# Side-chain swaps in an antibody Fv against ferrous iron transport protein A

The target was bacterial ferrous iron transport protein A.

Target sequence: MEGRVVLLNGDMVGVRLNDSSYSVFRMIDQLKQVPVEIGDSFIGSLSTTGPQLLLHCRTQQWVEVRIKLARSQIAAKTKRFIRSSTPRLAH

Starting Fv, with heavy and light chains each numbered sequentially: VH: EVQLVQSGAEVKKPGESLKISCQAFGYTSSPSSDEWIRQMPGQGLEWIGLIFLNYDYINYNENFKGQATLSADKSSSTAYLQWSSLKASDTAMYFCARTDFGRGGHPYLQYWGQGTMVTVSS VL: DVVMTQTPLSLPVTPGEPASISCTSGQSLPYSGINYFLHWYLQKPGQSPKLLIYKVSNLASGVPDRFSGSGSGTDFTLKISRVEAEDVGVYFCSQGVQVPRTFGQGTKLEIK

This is the structural model for those sequences.
Amino acid sequence: MEGRVVLLNGDMVGVRLNDSSYSVFRMIDQLKQVPVEIGDSFIGSLSTTGPQLLLHCRTQQWVEVRIKLARSQIAAKTKRFIRSSTPRLAH
Amino acid sequence: EVQLVQSGAEVKKPGESLKISCQAFGYTSSPSSDEWIRQMPGQGLEWIGLIFLNYDYINYNENFKGQATLSADKSSSTAYLQWSSLKASDTAMYFCARTDFGRGGHPYLQYWGQGTMVTVSS
Amino acid sequence: DVVMTQTPLSLPVTPGEPASISCTSGQSLPYSGINYFLHWYLQKPGQSPKLLIYKVSNLASGVPDRFSGSGSGTDFTLKISRVEAEDVGVYFCSQGVQVPRTFGQGTKLEIK
Repeated sequence: MEGRVVLLNGDMVGVRLNDSSYSVFRMIDQLKQVPVEIGDSFIGSLSTTGPQLLLHCRTQQWVEVRIKLARSQIAAKTKRFIRSSTPRLAH
Repeated sequence: EVQLVQSGAEVKKPGESLKISCQAFGYTSSPSSDEWIRQMPGQGLEWIGLIFLNYDYINYNENFKGQATLSADKSSSTAYLQWSSLKASDTAMYFCARTDFGRGGHPYLQYWGQGTMVTVSS
Repeated sequence: DVVMTQTPLSLPVTPGEPASISCTSGQSLPYSGINYFLHWYLQKPGQSPKLLIYKVSNLASGVPDRFSGSGSGTDFTLKISRVEAEDVGVYFCSQGVQVPRTFGQGTKLEIK
């Protein structure tokens, strides 16, 4: 499944999926420091909550994430979820 | 539990094309990718590329762009490697291997086919 | 590309003795994801490669506990506490950090 980045907030990433639904994930592997930008594509199990490994297409790197919100049909809910979530920063 | 079965050995002449298959049995409905690796006689492993069976995403090793073509048939869980205009230096064992992206994702090659020996000689 | 370098390339071992194989990456493998990115495969004579150790230190199904893996950063090690005749073959390390997937040159373990 492919997701295109439409929202960023710290280590939280919101993606639009091929079926026009939305998923939100938190990047876990921050020491890797993969540079994520709006418009980037991720490939993997984007519709299943919990730990996942995704391919970041622009850098061709695998990124460990945790899917927090899976296949939401409502963009406003996705946006509120990202805004209300507390980012975790690498130490 | 997953078994990958590749098509049989082939003997080819230079300039001919190749199409080999890799069919999975016992496979789950989870997203997966097929990767192709070749091994020339007495040599190490060379990564050819990958295809995500459910997403039509394909990535090639730069060394094999224009020669290798990956495709898949989702309904039969079969991946294909095509190779155009074979040379004698393409003589190798060709392996398929699969990564299951189901729960937890797995960037390691858990399942390997038995290999397809391809001999290219004049 | 992430270059993977193995030493030794040839490893003759007396049965019952320990063996050790080193794998060095040309780039540091990421810290928080290190357990996801370094894997070992064994190719026995006449067979396809098989997963031996995944995520640095986890034994694949059916692999005896005389095998172990360790390492971090750029340096990784596979150990066999007591080599048996069935352990002969070529051992490959591999990185799963990024595409393209790359392998070490292989270490051929032989009984002497």

All structures and changes in binding described here were predicted by computation, and none was measured.

## Heavy F101W/P107F

The heavy F101W/P107F candidate was built from the starting sequence and was predicted to be the weaker binder. Both positions lie in CDR-H3, where F101 had rested against target W62, and P107 against target L53 and W62. The candidate could not be placed on the target with confidence, so its new contacts were unknown. Larger rings may have crowded this hydrophobic patch, or the loop may have needed proline's rigidity. The starting sequence remained the parent.

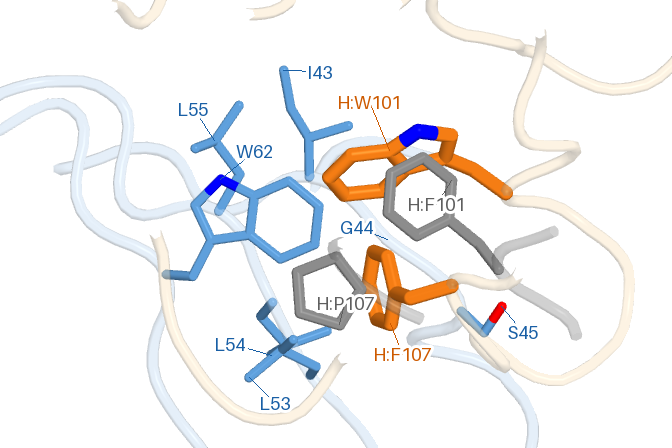
Heavy F101W/P107F near target L53, L55 and W62, with old side chains in gray, new ones in orange and target residues in blue. Each close-up shows one of several predicted models, with close polar atoms joined by dashes; a bond that most other predictions lack is treated as absent in the text.

## Light V97L/V99L

With light V97L/V99L, the Fv was predicted to bind far more avidly. These CDR-L3 positions formed backbone-to-backbone hydrogen bonds with a target strand, light 97 with target W62 and light 99 with target Q60, and both bonds survived. Light V99 had also leaned against target Q60, whereas the longer leucine reached target L55.

Leucine against leucine buries nonpolar surface, a plausible source of the gain, although neither swap was tried alone. Both were carried forward in the new parent sequence.

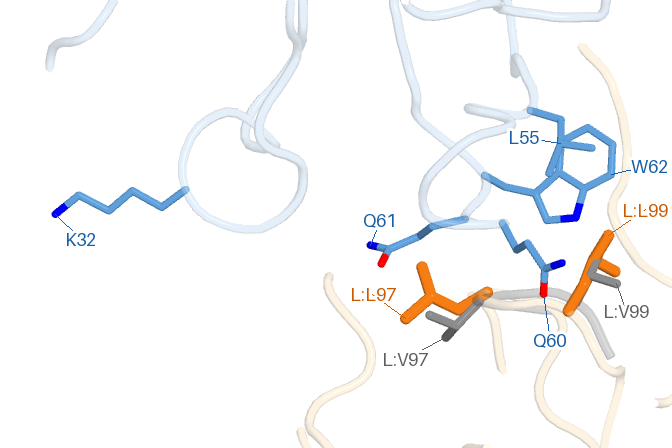
Light V97L/V99L beside target L55, Q60, Q61 and W62.

## Heavy P31L/F52L

The heavy P31L/F52L candidate was expected to bind about as strongly as the parent sequence. In CDR-H1, P31 had only grazed target S45, and leucine found no lasting partner. In CDR-H2, F52 had lain against target I43, L55 and W62, while the smaller leucine merely brushed I43 and W62. The thinner contacts did not explain the unchanged outcome. Neither swap was kept.

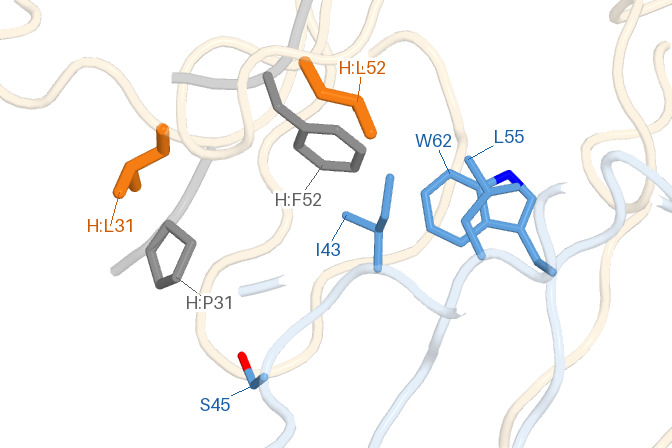
Heavy P31L/F52L with target I43, S45, L55 and W62.

## Light I34E/N35D

Carrying light I34E/N35D, the Fv underperformed the parent sequence in predicted binding. In CDR-L1, I34 had rested against target E64, and N35 had been in slight contact with target L53 and E64. Neither acidic replacement held on to the target, and light F37 also lost its contact with target L53. Repulsion between the new carboxylates and target E64 was a likely cause. The pair was dropped.

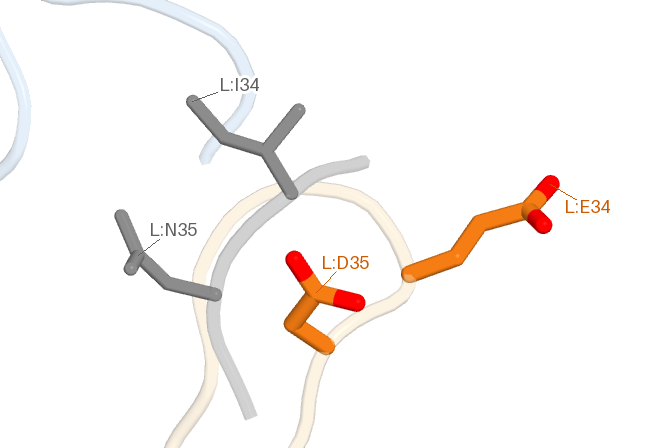
Light I34E/N35D, with the old binder laid onto the new pose and no target residue near enough to draw.

## Light P30N/S32R

When the Fv was modified by light P30N/S32R, its predicted affinity fell. P30 had skimmed target Q33, and asparagine made no persistent contact. Light S32 had nestled against target E64 and hydrogen-bonded to it, but arginine lay against target D29 and Q30 instead.

A positive charge might seem suited to this acidic neighborhood, yet it came at the expense of a short polar link. Removing proline may also have loosened CDR-L1. The parent sequence was retained.

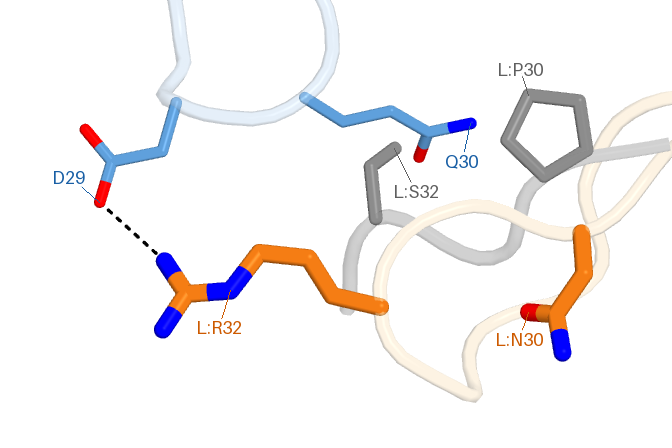
Light P30N/S32R near target D29 and Q30, with the old binder laid onto the new pose.

## Light Y31S/I34L

Built from the parent sequence, the light Y31S/I34L candidate was computed to be the stronger binder. Y31 had made only glancing contact with target D29, and serine had no regular partner in this model. At light 34, isoleucine had touched target E64, whereas leucine spread across target P51, Q52, L53 and E64 and added a backbone hydrogen bond to E64.

The surroundings adjusted too. Light N35 gained a hydrogen bond to target E64, light P30 met target Q30, and heavy H106 replaced heavy P107 against target L53. Leucine branches farther from the backbone than isoleucine and may have fitted this surface better, while removing tyrosine may have let the loop settle. Their shares could not be separated, and both swaps entered the parent sequence.

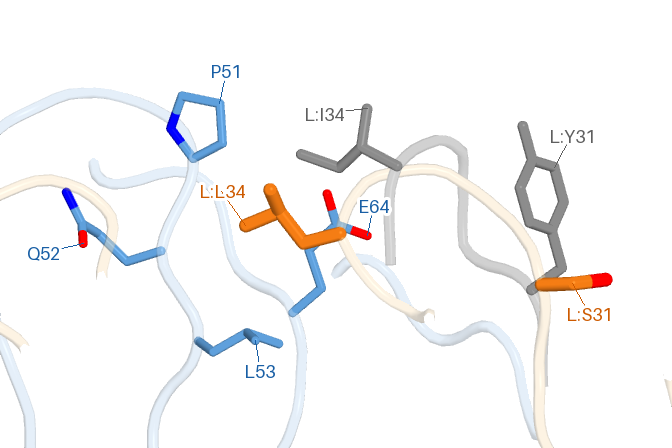
Light Y31S/I34L with target P51, Q52, L53 and E64.

## Light N35S

With light N35S, the Fv was expected to bind more avidly. Asparagine and serine both hydrogen-bonded to target E64, while light Q98 lost its packing against target Q61, so the contacts alone did not account for the gain. A compact hydroxyl may have served the carboxylate with less crowding than an amide. The swap was carried forward.

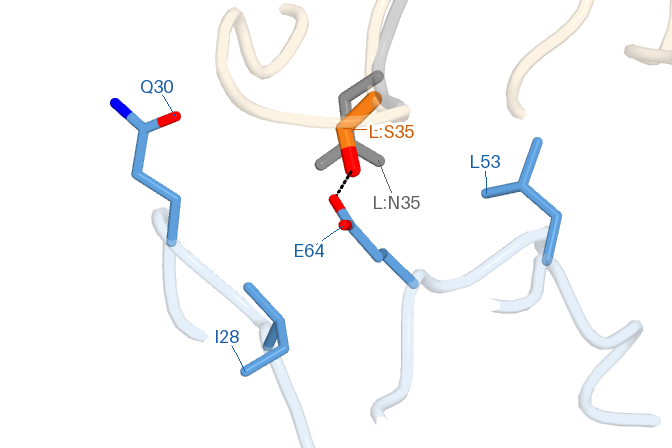
Light N35S with target I28, Q30, L53 and E64.

## Heavy G102T and light P30Q

The candidate combining heavy G102T with light P30Q was predicted to bind less strongly than the parent sequence. Heavy 102 had no stable target contact as either residue. Light P30 had sat against target L31, while glutamine only brushed target Q33.

Light L34 lost target P51 and Q52, and light S32 exchanged its hydrogen bond to target Q30 for one to the backbone of target I28. Light S31 bonded to target E64 and heavy P107 regained target L53, evidently without compensating. Proline may have held CDR-L1 in register, though losing a flexible glycine in CDR-H3 could also have mattered. Both swaps were discarded.

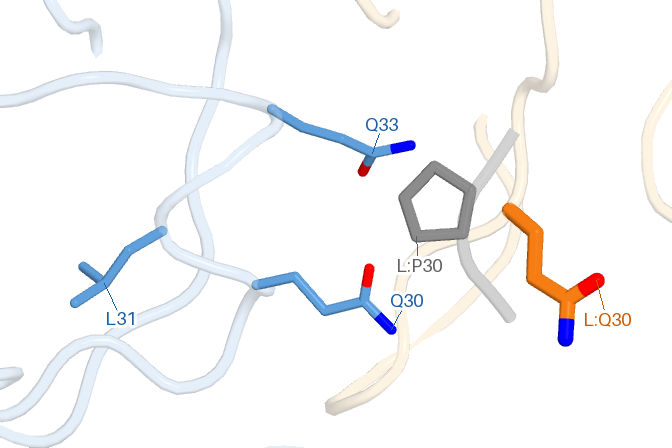
Light P30Q near target Q30, L31 and Q33.

## Heavy R103P

Bearing heavy R103P, the Fv roughly matched the parent sequence in modelled binding. This CDR-H3 arginine had not engaged the target consistently. Proline settled against target S45 and T48, and the backbone of heavy G104 hydrogen-bonded to target Q52, but light Q98 lost a hydrogen bond to target Q61. The added contacts brought no net benefit, and the parent sequence stood.

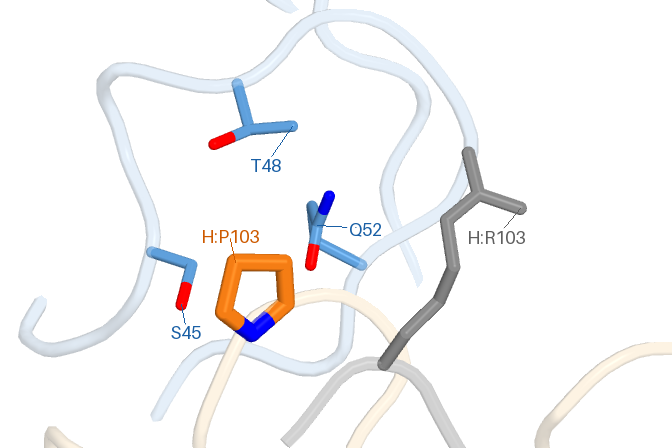
Heavy R103P with target S45, T48 and Q52.

## Light L34H

The light L34H swap lowered the predicted affinity. Histidine kept the backbone hydrogen bond and the packing at target E64 and formed a further hydrogen bond to it. However, it gave up leucine's contacts with target P51, Q52 and L53, and the bond between light Q98 and target Q61 disappeared. Broad nonpolar coverage appeared to be worth more here than an added polar link. Leucine was retained.

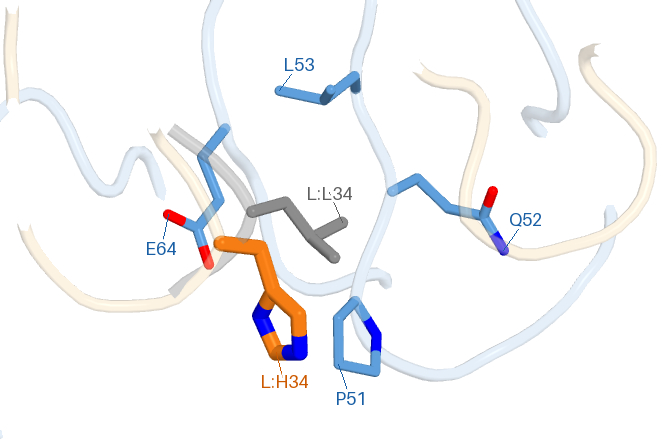
Light L34H with target P51, Q52, L53 and E64.

## Light L97M

Made from the parent sequence, the light L97M candidate was predicted to be neither stronger nor weaker. Methionine preserved the backbone pairing with target W62 but lost leucine's contact with target Q61. Neighboring light Q98 now lay against that glutamine instead of hydrogen-bonding to it. Tolerance of this swap suggested that the main chain did much of the work at light 97. The parent sequence was unchanged.

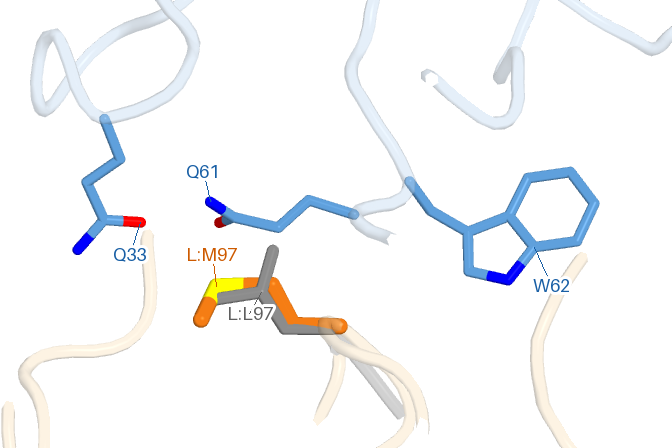
Light L97M with target Q33, Q61 and W62.

## Light L34R

With light L34R, the Fv was expected to bind less avidly. Arginine retained contact with target P51 and the backbone hydrogen bond to target E64, but lost leucine's packing against target Q52, L53 and E64. Light P30 also parted from target L31, and light S32 from target Q30.

No salt bridge to target E64 appeared. As with histidine, a polar side chain seemed a poor substitute for leucine's fit, and the swap was not adopted.

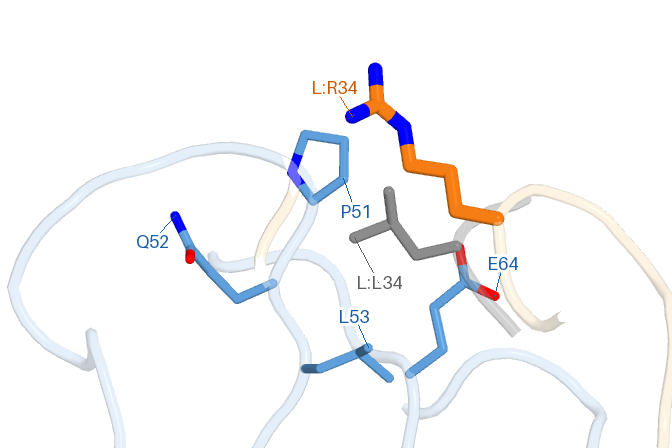
Light L34R with target P51, Q52, L53 and E64.

## Heavy R103P and light L29F

The candidate pairing heavy R103P with light L29F was predicted to bind far less strongly than the parent sequence. Light L29 had grazed target L31, but neither phenylalanine nor the heavy-chain proline held any contact. Light S32 lost its hydrogen bond to target Q30, and light L97 lost target Q61, with light Q98 touching that residue without its former hydrogen bond.

Because heavy R103P alone had been about neutral, suspicion fell on light L29F or on the combination. A bulky ring may have distorted CDR-L1. Neither swap was kept.

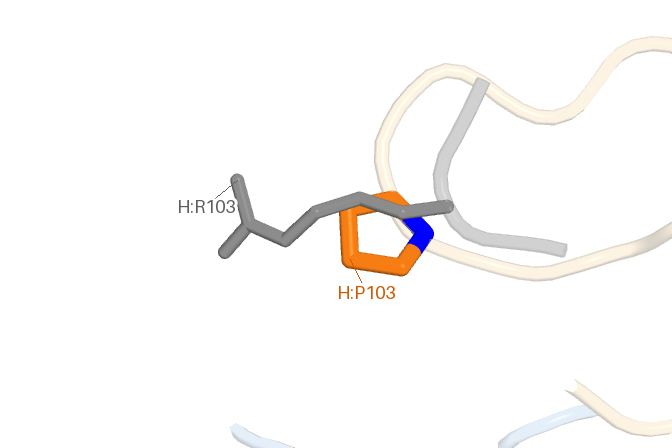
Heavy R103P, with no target residue close enough to be drawn.

## Light G33V

Carrying light G33V, the Fv fell short of the parent sequence in computed binding. Glycine and valine were both in only marginal contact with target E64. Light S32 moved its hydrogen bond from target Q30 to E64, and light S35 gained a backbone hydrogen bond to E64. Glycine permits backbone angles that are unfavorable for valine, so the loop may have rearranged at a cost these bonds did not repay. Glycine was retained.

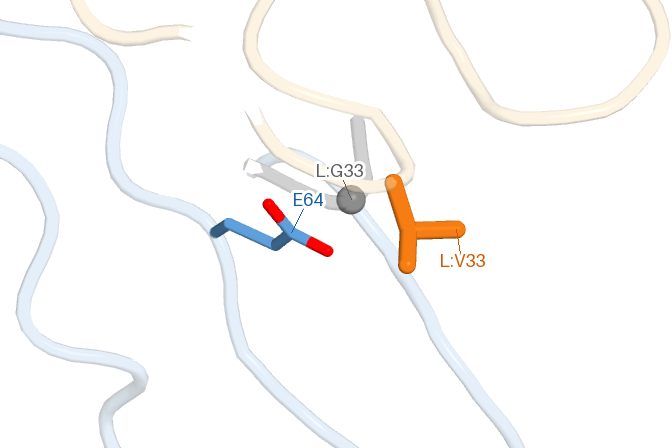
Light G33V beside target E64.

## Light F37V

When light F37V was introduced, predicted affinity fell sharply. The CDR-L1 phenylalanine had rested on target L53 and W62, and valine maintained contact with neither. The hydrogen bonds from light S32 to target Q30 and from light Q98 to target Q61 were lost, as was the contact of light L97 with Q61, although Q98 still lay against it. The ring probably both covered the hydrophobic patch and steadied the neighboring loops. The swap was not carried forward.

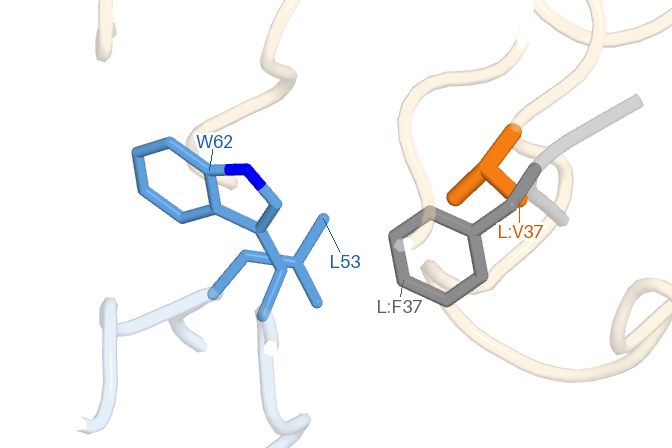
Light F37V with target L53 and W62.

## What the predictions favor at this target

The best design overall carried light Y31S/I34L/N35S/V97L/V99L with an unchanged heavy chain. It was predicted to bind far more strongly than the starting Fv, with moderate confidence in the modelled interface.

Final sequence: VH: EVQLVQSGAEVKKPGESLKISCQAFGYTSSPSSDEWIRQMPGQGLEWIGLIFLNYDYINYNENFKGQATLSADKSSSTAYLQWSSLKASDTAMYFCARTDFGRGGHPYLQYWGQGTMVTVSS VL: DVVMTQTPLSLPVTPGEPASISCTSGQSLPSSGLSYFLHWYLQKPGQSPKLLIYKVSNLASGVPDRFSGSGSGTDFTLKISRVEAEDVGVYFCSQGLQLPRTFGQGTKLEIK

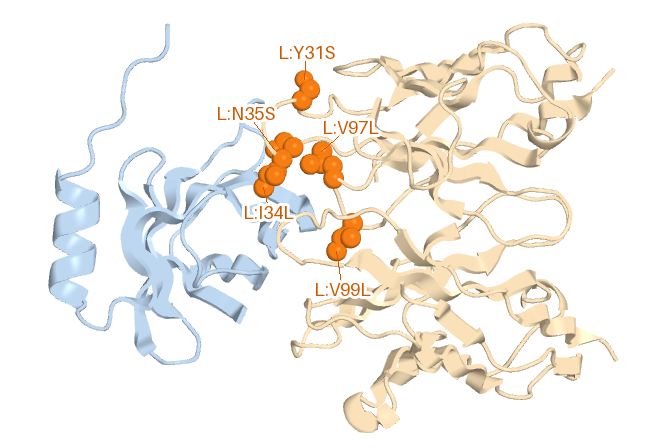
The final complex, with the target in pale blue, the binder in pale orange and side chains that differ from the start as orange spheres.

The predictions favored nonpolar coverage of target I43, L53, L55 and W62. The aromatic ring of light F37 mattered greatly, and was joined by light L99 and heavy F52, Y55, Y57, F101, H106 and P107. Heavy 52 tolerated leucine in a paired swap. Backbone pairing of light 99 and 97 with target Q60 and W62 persisted, with leucine or methionine acceptable at light 97.

Around target E64, the models preferred leucine at light 34, reaching across target P51 to L53, and a small hydrogen-bonding serine at light 35. They disfavored the acidic pair at these positions, histidine or arginine at light 34, and valine in place of light G33 or F37. More tentatively, because the swaps came in pairs, they favored keeping light L29, P30 and S32 and avoiding added bulk at heavy 101 and 107.